# A minibinder against the proline loop and acidic turn of a Mut7-C RNAse domain protein

## The site and the starting design

The target is a Mut7-C RNAse domain-containing protein from a Spirochaetales bacterium, possibly one domain of it. The site poses a mixed chemical problem. Much of it is loop rich in proline, which offers flat, nonpolar surface and few polar side chains to grip. Beside it lie exposed aromatic rings, an acidic residue and separate lysines. A binder must cover the greasy part while placing charges correctly around it.

Target sequence: MQRQARPPIPIPSFILDVHLGKLARYLRLLGFDVAYANHWDDPEIVQKALEEHRTILTRDRGLLERKAVVSGYLVQNLKPEDQLQEVLDRFGLRPFLDPYSRCPLCGTPIEPISKEQVLSLLPPKVAKRYRKFYHCPSCGKVYWKGDHFRNLGELIQRARKASS

The binder is a helical minibinder of 82 residues.

Starting design: QVELDENDPKIQKLMEKAKKEIEERKKDGKDMDEEERFRFAKKTAEEFLMKHGEGLSDEEALAMMRHHHEEFKKALDEVAAQ

In silico complex, binder last:
């Protein structure tokens, strides 16, 4: 068996088991690369983690004990907000918070797009008020600040504070 | 313990390239705001480590990422303030 050299992944990316859906959403909203689906079974999670070089986050010790698991972490807290603080601290992620950088629906990095290219998709008041627009290249949704991210303020504040 | 070398010629070259990008954007009236500089500095540090970080442990790579991101961000903020 021949190992292939991998480039380092300086900021970890994750894959979460089915029971951690709220945590997955929080991490995506804060700009982190998270794979999650509510229907993946354990073998599929392990295979995706290997193929995509992701750290498995789970509360299931048995998942982490599988021989094919290279990188994993057993999440200790039960409440999603506490799980978020735990993960941010464990992996040193607070310096890298980047809210508004990923599609809330699919987690794909959003990209700048000109107003002219998306004008037909914008409500007229939005087209008049905002100048910077972004789109998800995976699902095609269009975003601007002050829209779908209004509920993030409290989450962002908590994420920037160190856990005590 | 991770060794950090601020005087590494590869880091210095990348720093100068990033500073030039900011200066050219200023001249074109497309200056970056603070969020854009944060992302630019992060991308620059990631590119450096992807090219030059082979063999680092995950802990070492994260520590270097944090350090270089902060240094690039500081330098870009200084150029933007001029």
């Amino acid at each position: 068996m021949q190992r292939q050299a991998r480039p380092p992944i300086p900021i970890p990316s994750f894959i979460l088991d089915v029971h951690l859906g709220k945590l997955a959403r929080y991490l995506r909203l804060l700009g982190f690369d998270v794979a999650y689906a509510n229907h993946w079974d354990d073998p599929e999670i392990v295979q995706k983690a290997l193929e995509e070089h992701r750290t498995i986050l789970t509360r299931d010790r048995g998942l982490l004990e599988r021989k094919a698991v290279v990188s994993g972490y057993l999440v200790q807290n039960l409440k999603p907000e506490d799980q978020l603080q735990e993960v941010l601290d464990r992996f040193g992620l607070r310096p890298f918070l980047d809210p508004y950088s990923r599609c809330p629906l699919c987690g794909t990095p959003i990209e700048p797009i000109s107003k002219e290219q998306v004008l037909s998709l914008l409500p007229p008041k939005v087209a008049k008020r905002y100048r910077k627009f972004y789109h998800c290249p995976s699902c095609g949704k269009v975003y601007w600040k002050g829209d779908h991210f209004r509920n993030l303020g409290e989450l962002i504040q908590r994420a920037r504070k160190a856990s005590s | 313990q991770v060794e950090l070398d601020e005087n590494d010629p590869k880091i210095q070259k990348l720093m100068e390239k990033a500073k030039k990008e900011i200066e050219e954007r200023k001249k074109d009236g497309k200056d970056m705001d603070e969020e854009e500089r944060f992302r630019f500095a992060k991308k620059t540090a990631e590119e450096f480590l992807m090219k030059h970080g082979e063999g680092l442990s995950d802990e070492e790579a994260l520590a270097m990422m944090r350090h270089h991101h902060e240094e690039f961000k500081k330098a870009l903020d200084e150029v933007a303030a001029q």

On the target, the nonpolar surface centers on P10, I11 and F96, the acid is D98, and the lysines are K132 and K145. The starting binder meets them with two helices. From helix 2, F38 covers F96, L97 and D98, R39 and K42 pair with D98, and L49 rests on P10. From helix 3, A61 and M65 reach P10, L62 and H69 meet F96, and R66 lies against P95. D33, in the loop before helix 2, pairs with K132, and E35 pairs with K145. Structures and binding outcomes alike are computer predictions; nobody has measured them.

## Helices 2 and 3 over P10

Carrying K42R + L49F + A61Y, the binder is predicted to attach to the target less firmly than the starting design, which remains the working design. Before the change, binder K42 touches I11 and pairs with D98, while L49 and A61 both rest on P10. Afterward the model gives no dependable placement, so the new contacts cannot be read. K42R keeps the positive charge, but phenylalanine and tyrosine are both larger than what they replace, and crowding against P10 is a possible reason.

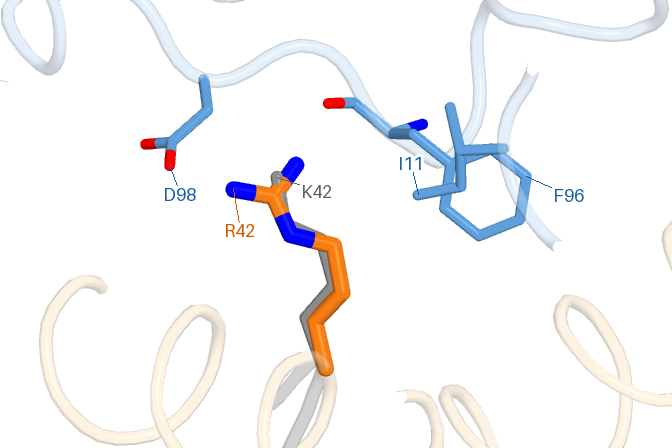
Close-up of K42R, laid onto the earlier design's pose, with the old side chain in gray, the new one in orange and target residues I11, F96 and D98 in blue. Here and below, any dashes link polar atoms that lie close in one sampled model; some don't hold up in repeat predictions, and the text doesn't count them.

The L49N + A61Q + M65W mutant should, by prediction, bind the target less avidly than the working design, which is retained. L49 and A61 again start on P10, and M65 spans P10, I11 and F96. The variant's pose is too uncertain to show what replaces these contacts. Two of the replacements put polar amides where nonpolar side chains faced a proline, which may weaken the packing, though the larger tryptophan arrives in the same variant.

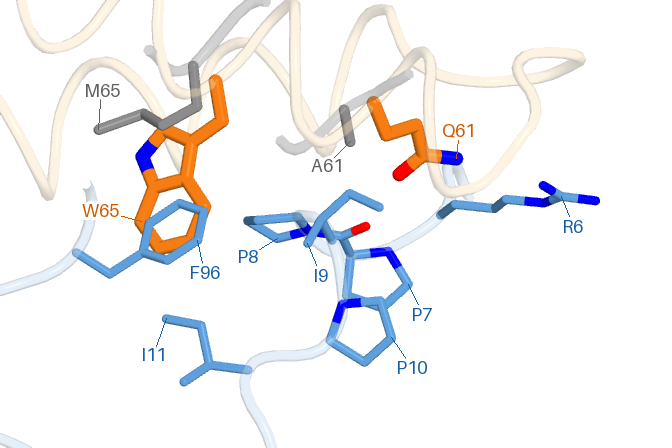
Close-up of M65W and A61Q, with target residues R6, P7, P8, I9, P10, I11 and F96.

## The F96 to D98 stretch and its surroundings

As a result of D33N + F38L + R66S, predicted affinity toward the target is lost, and the working design stands. In that design D33 forms a salt bridge with target K132, F38 covers F96, L97 and D98, and R66 lies against P95. None of these can be traced in the variant, whose modelled pose is unreliable. Asparagine has no charge to offer K132, a plausible part of the loss, but the three replacements are not separated.

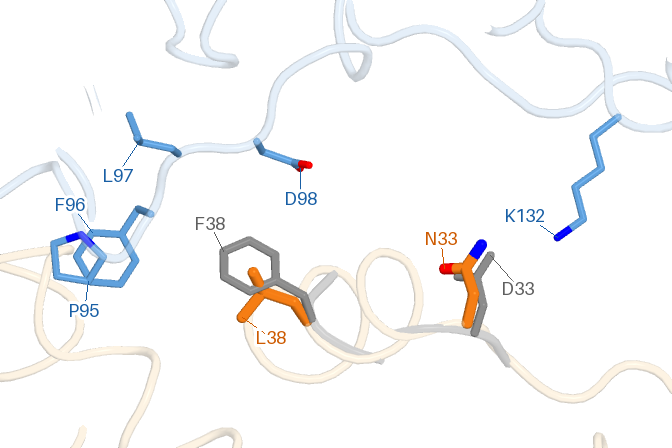
Close-up of F38L and D33N, laid onto the earlier design's pose, with target residues P95, F96, L97, D98 and K132.

Summary line: F38R + M65V + A81K and predicted binding to the target. Direction: downward. The working design is unchanged. F38 and M65 both contact F96 beforehand, F38 also reaching L97 and D98, and M65 also reaching P10 and I11. A81, near the end of helix 3, has no lasting contact to lose. The model does not place the variant with confidence. A charged arginine is a poor substitute for an aromatic ring resting on F96, which may contribute.

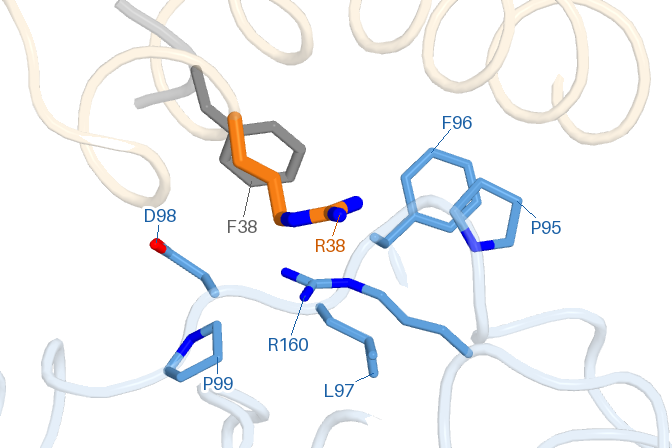
Close-up of F38R, with target residues P95, F96, L97, D98, P99 and R160.

What R39I + E46P + R66Y produces, where the target is concerned, is weaker predicted binding, so the working design is kept. R39 packs against D98 and forms a salt bridge with it, E46 only grazes P10 and I11, and R66 lies on P95. With the replacements in place, no trustworthy set of contacts emerges. Isoleucine is uncharged and nonpolar, so it cannot answer the acid at D98; that is a likely cost, though not one this variant isolates.

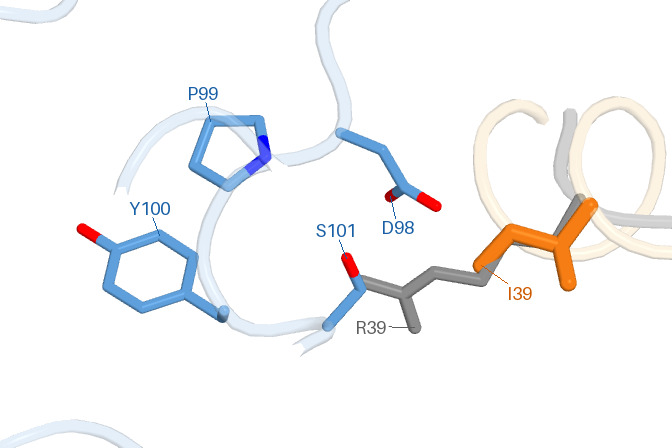
Close-up of R39I, laid onto the earlier design's pose, with target residues D98, P99, Y100 and S101.

## The P10 contact and the K132 charge

Carrying L49I + M50R + H67Q, the binder is predicted to attach to the target more firmly, and this variant becomes the working design. I49 keeps the contact with P10 that L49 had. At position 50, methionine only brushed P7 and P8, whereas R50 settles against P10, and the unchanged E46 now packs there too. Position 67 has no steady contact before or after. The long arginine side chain may help cover the proline, although the gain belongs to the variant as a whole.

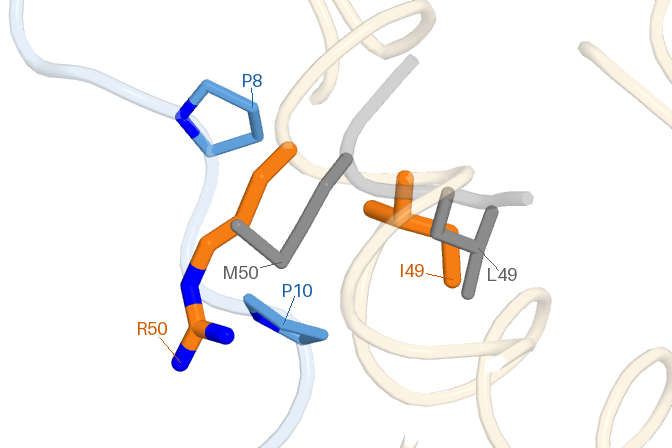
Close-up of L49I and M50R, with target residues P8 and P10.

The D33A + R50Y + A61E mutant should, by prediction, bind the target far less avidly than the working design, which is retained. There, R50 packs on P10, while D33 has only a light contact with K132 and A61 only light contacts with P8, I9 and P10. The variant yields no interface that can be relied on. Glutamate at position 61 is both larger than alanine and charged, an awkward neighbor for nonpolar prolines, and this may be one source of the loss.

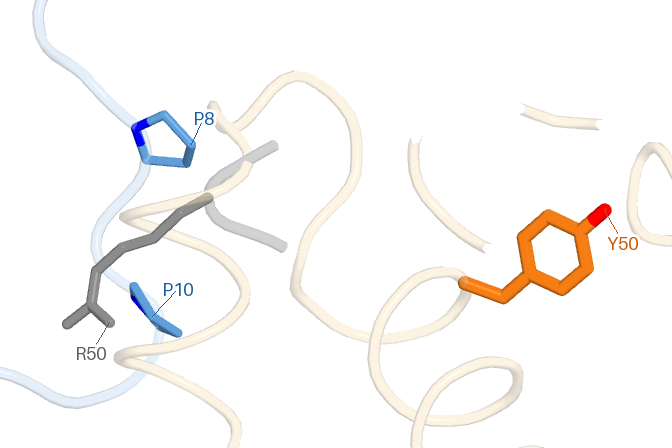
Close-up of R50Y, laid onto the earlier design's pose, with target residues P8 and P10.

As a result of E36Q + F38K + A61Y, predicted affinity toward the target is lost by a wide margin, and the working design stays. E36 forms a salt bridge with target K132, F38 packs on F96 and D98, and A61 lightly touches P8, I9 and P10. The model cannot place the variant securely enough to show their successors. Glutamine is close to glutamate in size but lacks its charge, so the loss of attraction to K132 may matter here.

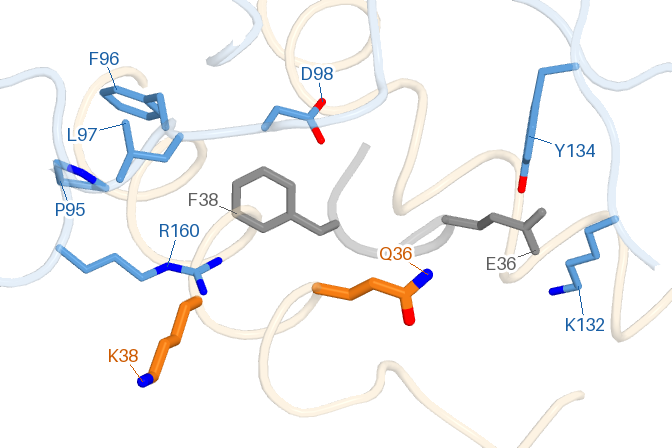
Close-up of F38K and E36Q, laid onto the earlier design's pose, with target residues P95, F96, L97, D98, K132, Y134 and R160.

## Polar contacts around L97 and D98

Summary line: R39H + E46D + M65A and predicted binding to the target. Direction: upward. The variant is carried forward as the working design. R39 had a salt bridge with D98, packing on D98 and S101, and a hydrogen bond to the backbone of P99. H39 keeps the packing and hydrogen-bonds to D98. D46 retains I11 but not P10, A65 retains only P10, and F38 no longer packs on F96. Meanwhile K42 gains packing on D98 and a hydrogen bond to the backbone of G31, and A61 packs fully on P10. The new K42 contacts may offset the losses, but the contacts alone do not settle it.

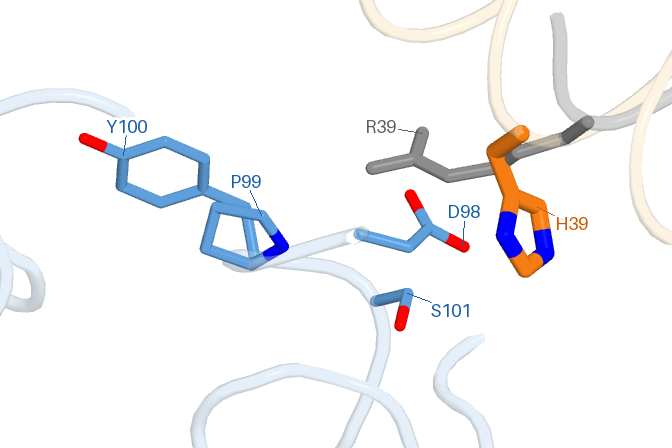
Close-up of R39H, with target residues D98, P99, Y100 and S101.

What F38N + E71L produces, where the target is concerned, is tighter predicted binding, and the variant becomes the working design. By this stage F38 packs only on D98. N38 gives that up and hydrogen-bonds to the backbone of L97. Elsewhere A65 gains packing on F96, and H69 gains a hydrogen bond to the backbone of P95. Position 71 has no steady contact in either version. A small polar side chain may suit this spot now that the ring no longer covers F96, though E71L shares the result.

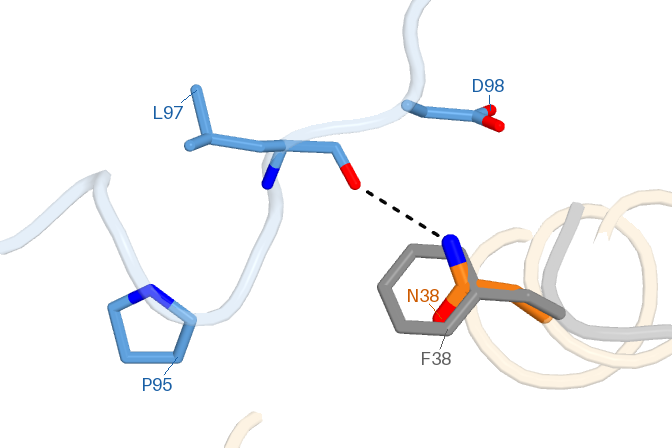
Close-up of F38N, with target residues P95, L97 and D98.

## From the outer faces to D98 and P10

Carrying K19M + F40L + E59D, the binder is predicted to attach to the target less firmly, so the working design is unchanged. K19 lies in helix 1, F40 in helix 2 and E59 in helix 3. None has a steady contact with the target, and neither do their replacements. The contacts therefore offer no explanation.

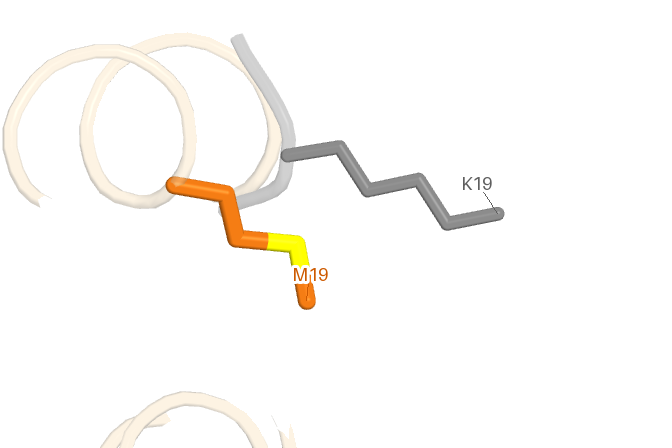
Close-up of K19M, with no target residue close enough to be drawn.

The H39R + A61R + H69F mutant should, by prediction, bind the target far less avidly than the working design, which is kept. H39 hydrogen-bonds to D98 and packs on D98 and S101, A61 packs on P10, and H69 hydrogen-bonds to the backbone of P95. The variant has no dependable modelled pose. Arginine served at position 39 in the starting design, so its charge alone is an unlikely culprit; the bulk of arginine in place of alanine at position 61 is a more plausible one.

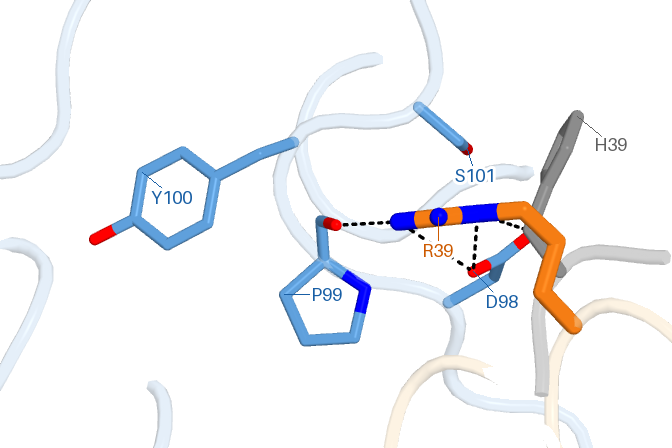
Close-up of H39R, with target residues D98, P99, Y100 and S101.

As a result of D31E + H39F + G53K, predicted affinity toward the target is lost, again by a wide margin, and the working design holds. The backbone of D31, in the loop before helix 2, hydrogen-bonds to K132. H39 makes its polar contact with D98, and G53 barely meets P8. What follows the replacements cannot be read with confidence. Phenylalanine cannot hydrogen-bond to D98 through its side chain, which may account for part of the drop.

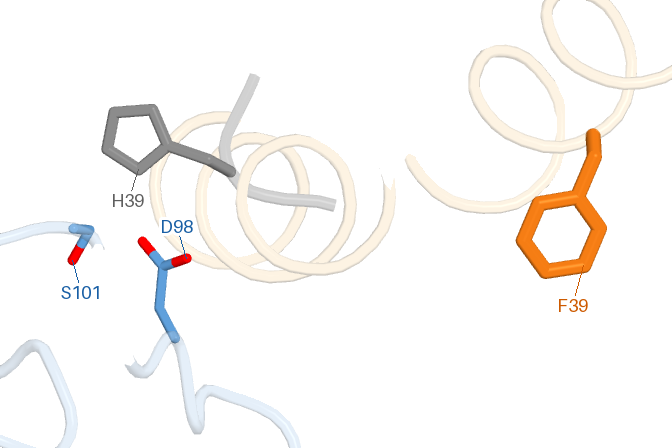
Close-up of H39F, laid onto the earlier design's pose, with target residues D98 and S101.

## The K132 edge and the loop before helix 2

Summary line: E36W + R50E and predicted binding to the target. Direction: sharply downward. The working design remains. E36 forms a salt bridge with K132 and a hydrogen bond to Y134, while R50 packs on P10. The model finds no reliable arrangement for the variant. Tryptophan carries no negative charge to pair with K132, a probable cost, although the reversal of charge at position 50 comes with it.

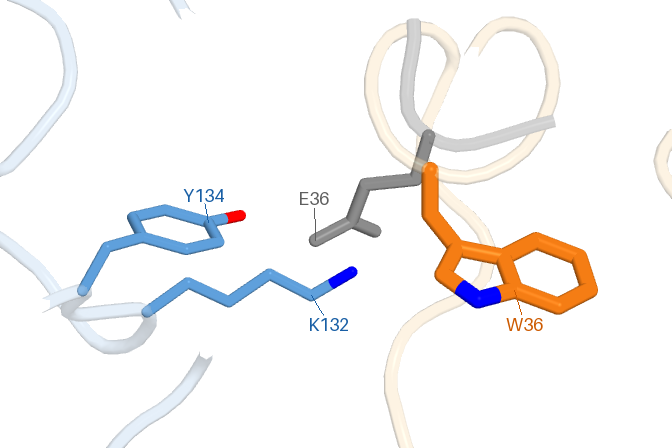
Close-up of E36W, laid onto the earlier design's pose, with target residues K132 and Y134.

What L14A + D31P + A63E produces, where the target is concerned, is tighter predicted binding, and the variant is carried forward. P31 loses the backbone hydrogen bond to K132 and only skims that residue. H69 loses its hydrogen bond to the backbone of P95. Positions 14 and 63 have no steady contact before or after. The listed contacts shrink, so they do not explain the gain.

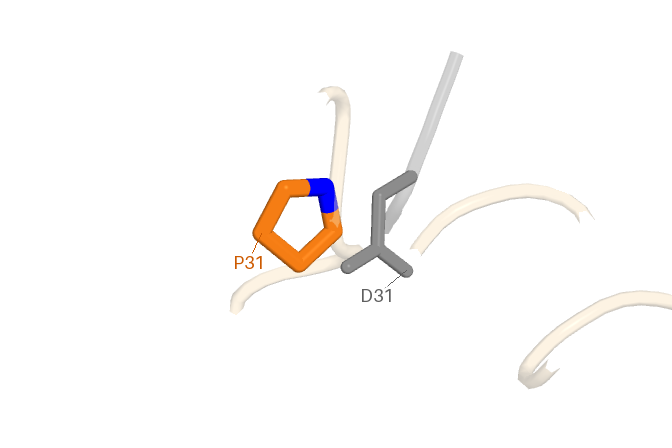
Close-up of D31P, with no target residue close enough to be drawn.

## The final complex

This variant is the overall best, and its predicted binding is far stronger than that of the starting design. The model is confident of its interface.

Final design: QVELDENDPKIQKAMEKAKKEIEERKKDGKPMDEEERNHFAKKTADEFIRKHGEGLSDEEALEMARQHHELFKKALDEVAAQ

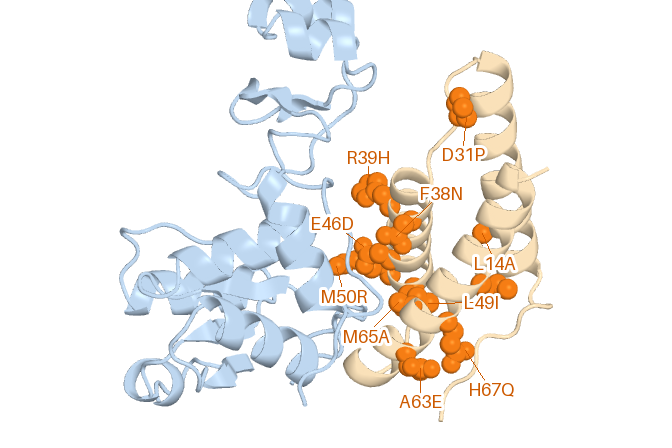
The whole final complex, with the target in pale blue, the binder in pale orange and the side chains that differ from the start as orange spheres.

## What this target wants from a binder

Every variant combines replacements, so these lessons describe what the predictions favor, not proven effects of single residues.

Over P10, they favor compact nonpolar side chains: isoleucine at 49, alanine at 61, and L62, which also meets F96. Every larger or more polar replacement tried at 61 sits in a losing variant. R50 also lies along P10, and neither tyrosine nor glutamate replaces it successfully. Position 65 tolerates alanine, which reaches F96 in the final design.

Around D98, they favor side chains that can answer an acid. K42 pairs with it and also hydrogen-bonds to the backbones of G31 and F96, while H39 hydrogen-bonds to it. Isoleucine and phenylalanine at 39 both appear in losing variants. Next door, N38 hydrogen-bonds to the backbone of L97, whereas leucine, arginine and lysine at 38 all come with losses.

At the lysines, they favor negative charge: E36 for K132, and D33 and E35 for K145. Neutral replacements at 33 and 36 accompany losses each time. D58 adds a salt bridge with target R6. Binder R25, a like charge close to K132, remains a possible weak point.

The things to avoid are bulk or charge at 61, nonpolar side chains facing D98, and loss of the acids facing the lysines. Residues away from the interface also deserve care, since replacing three of them together lowers predicted binding without disturbing any listed contact.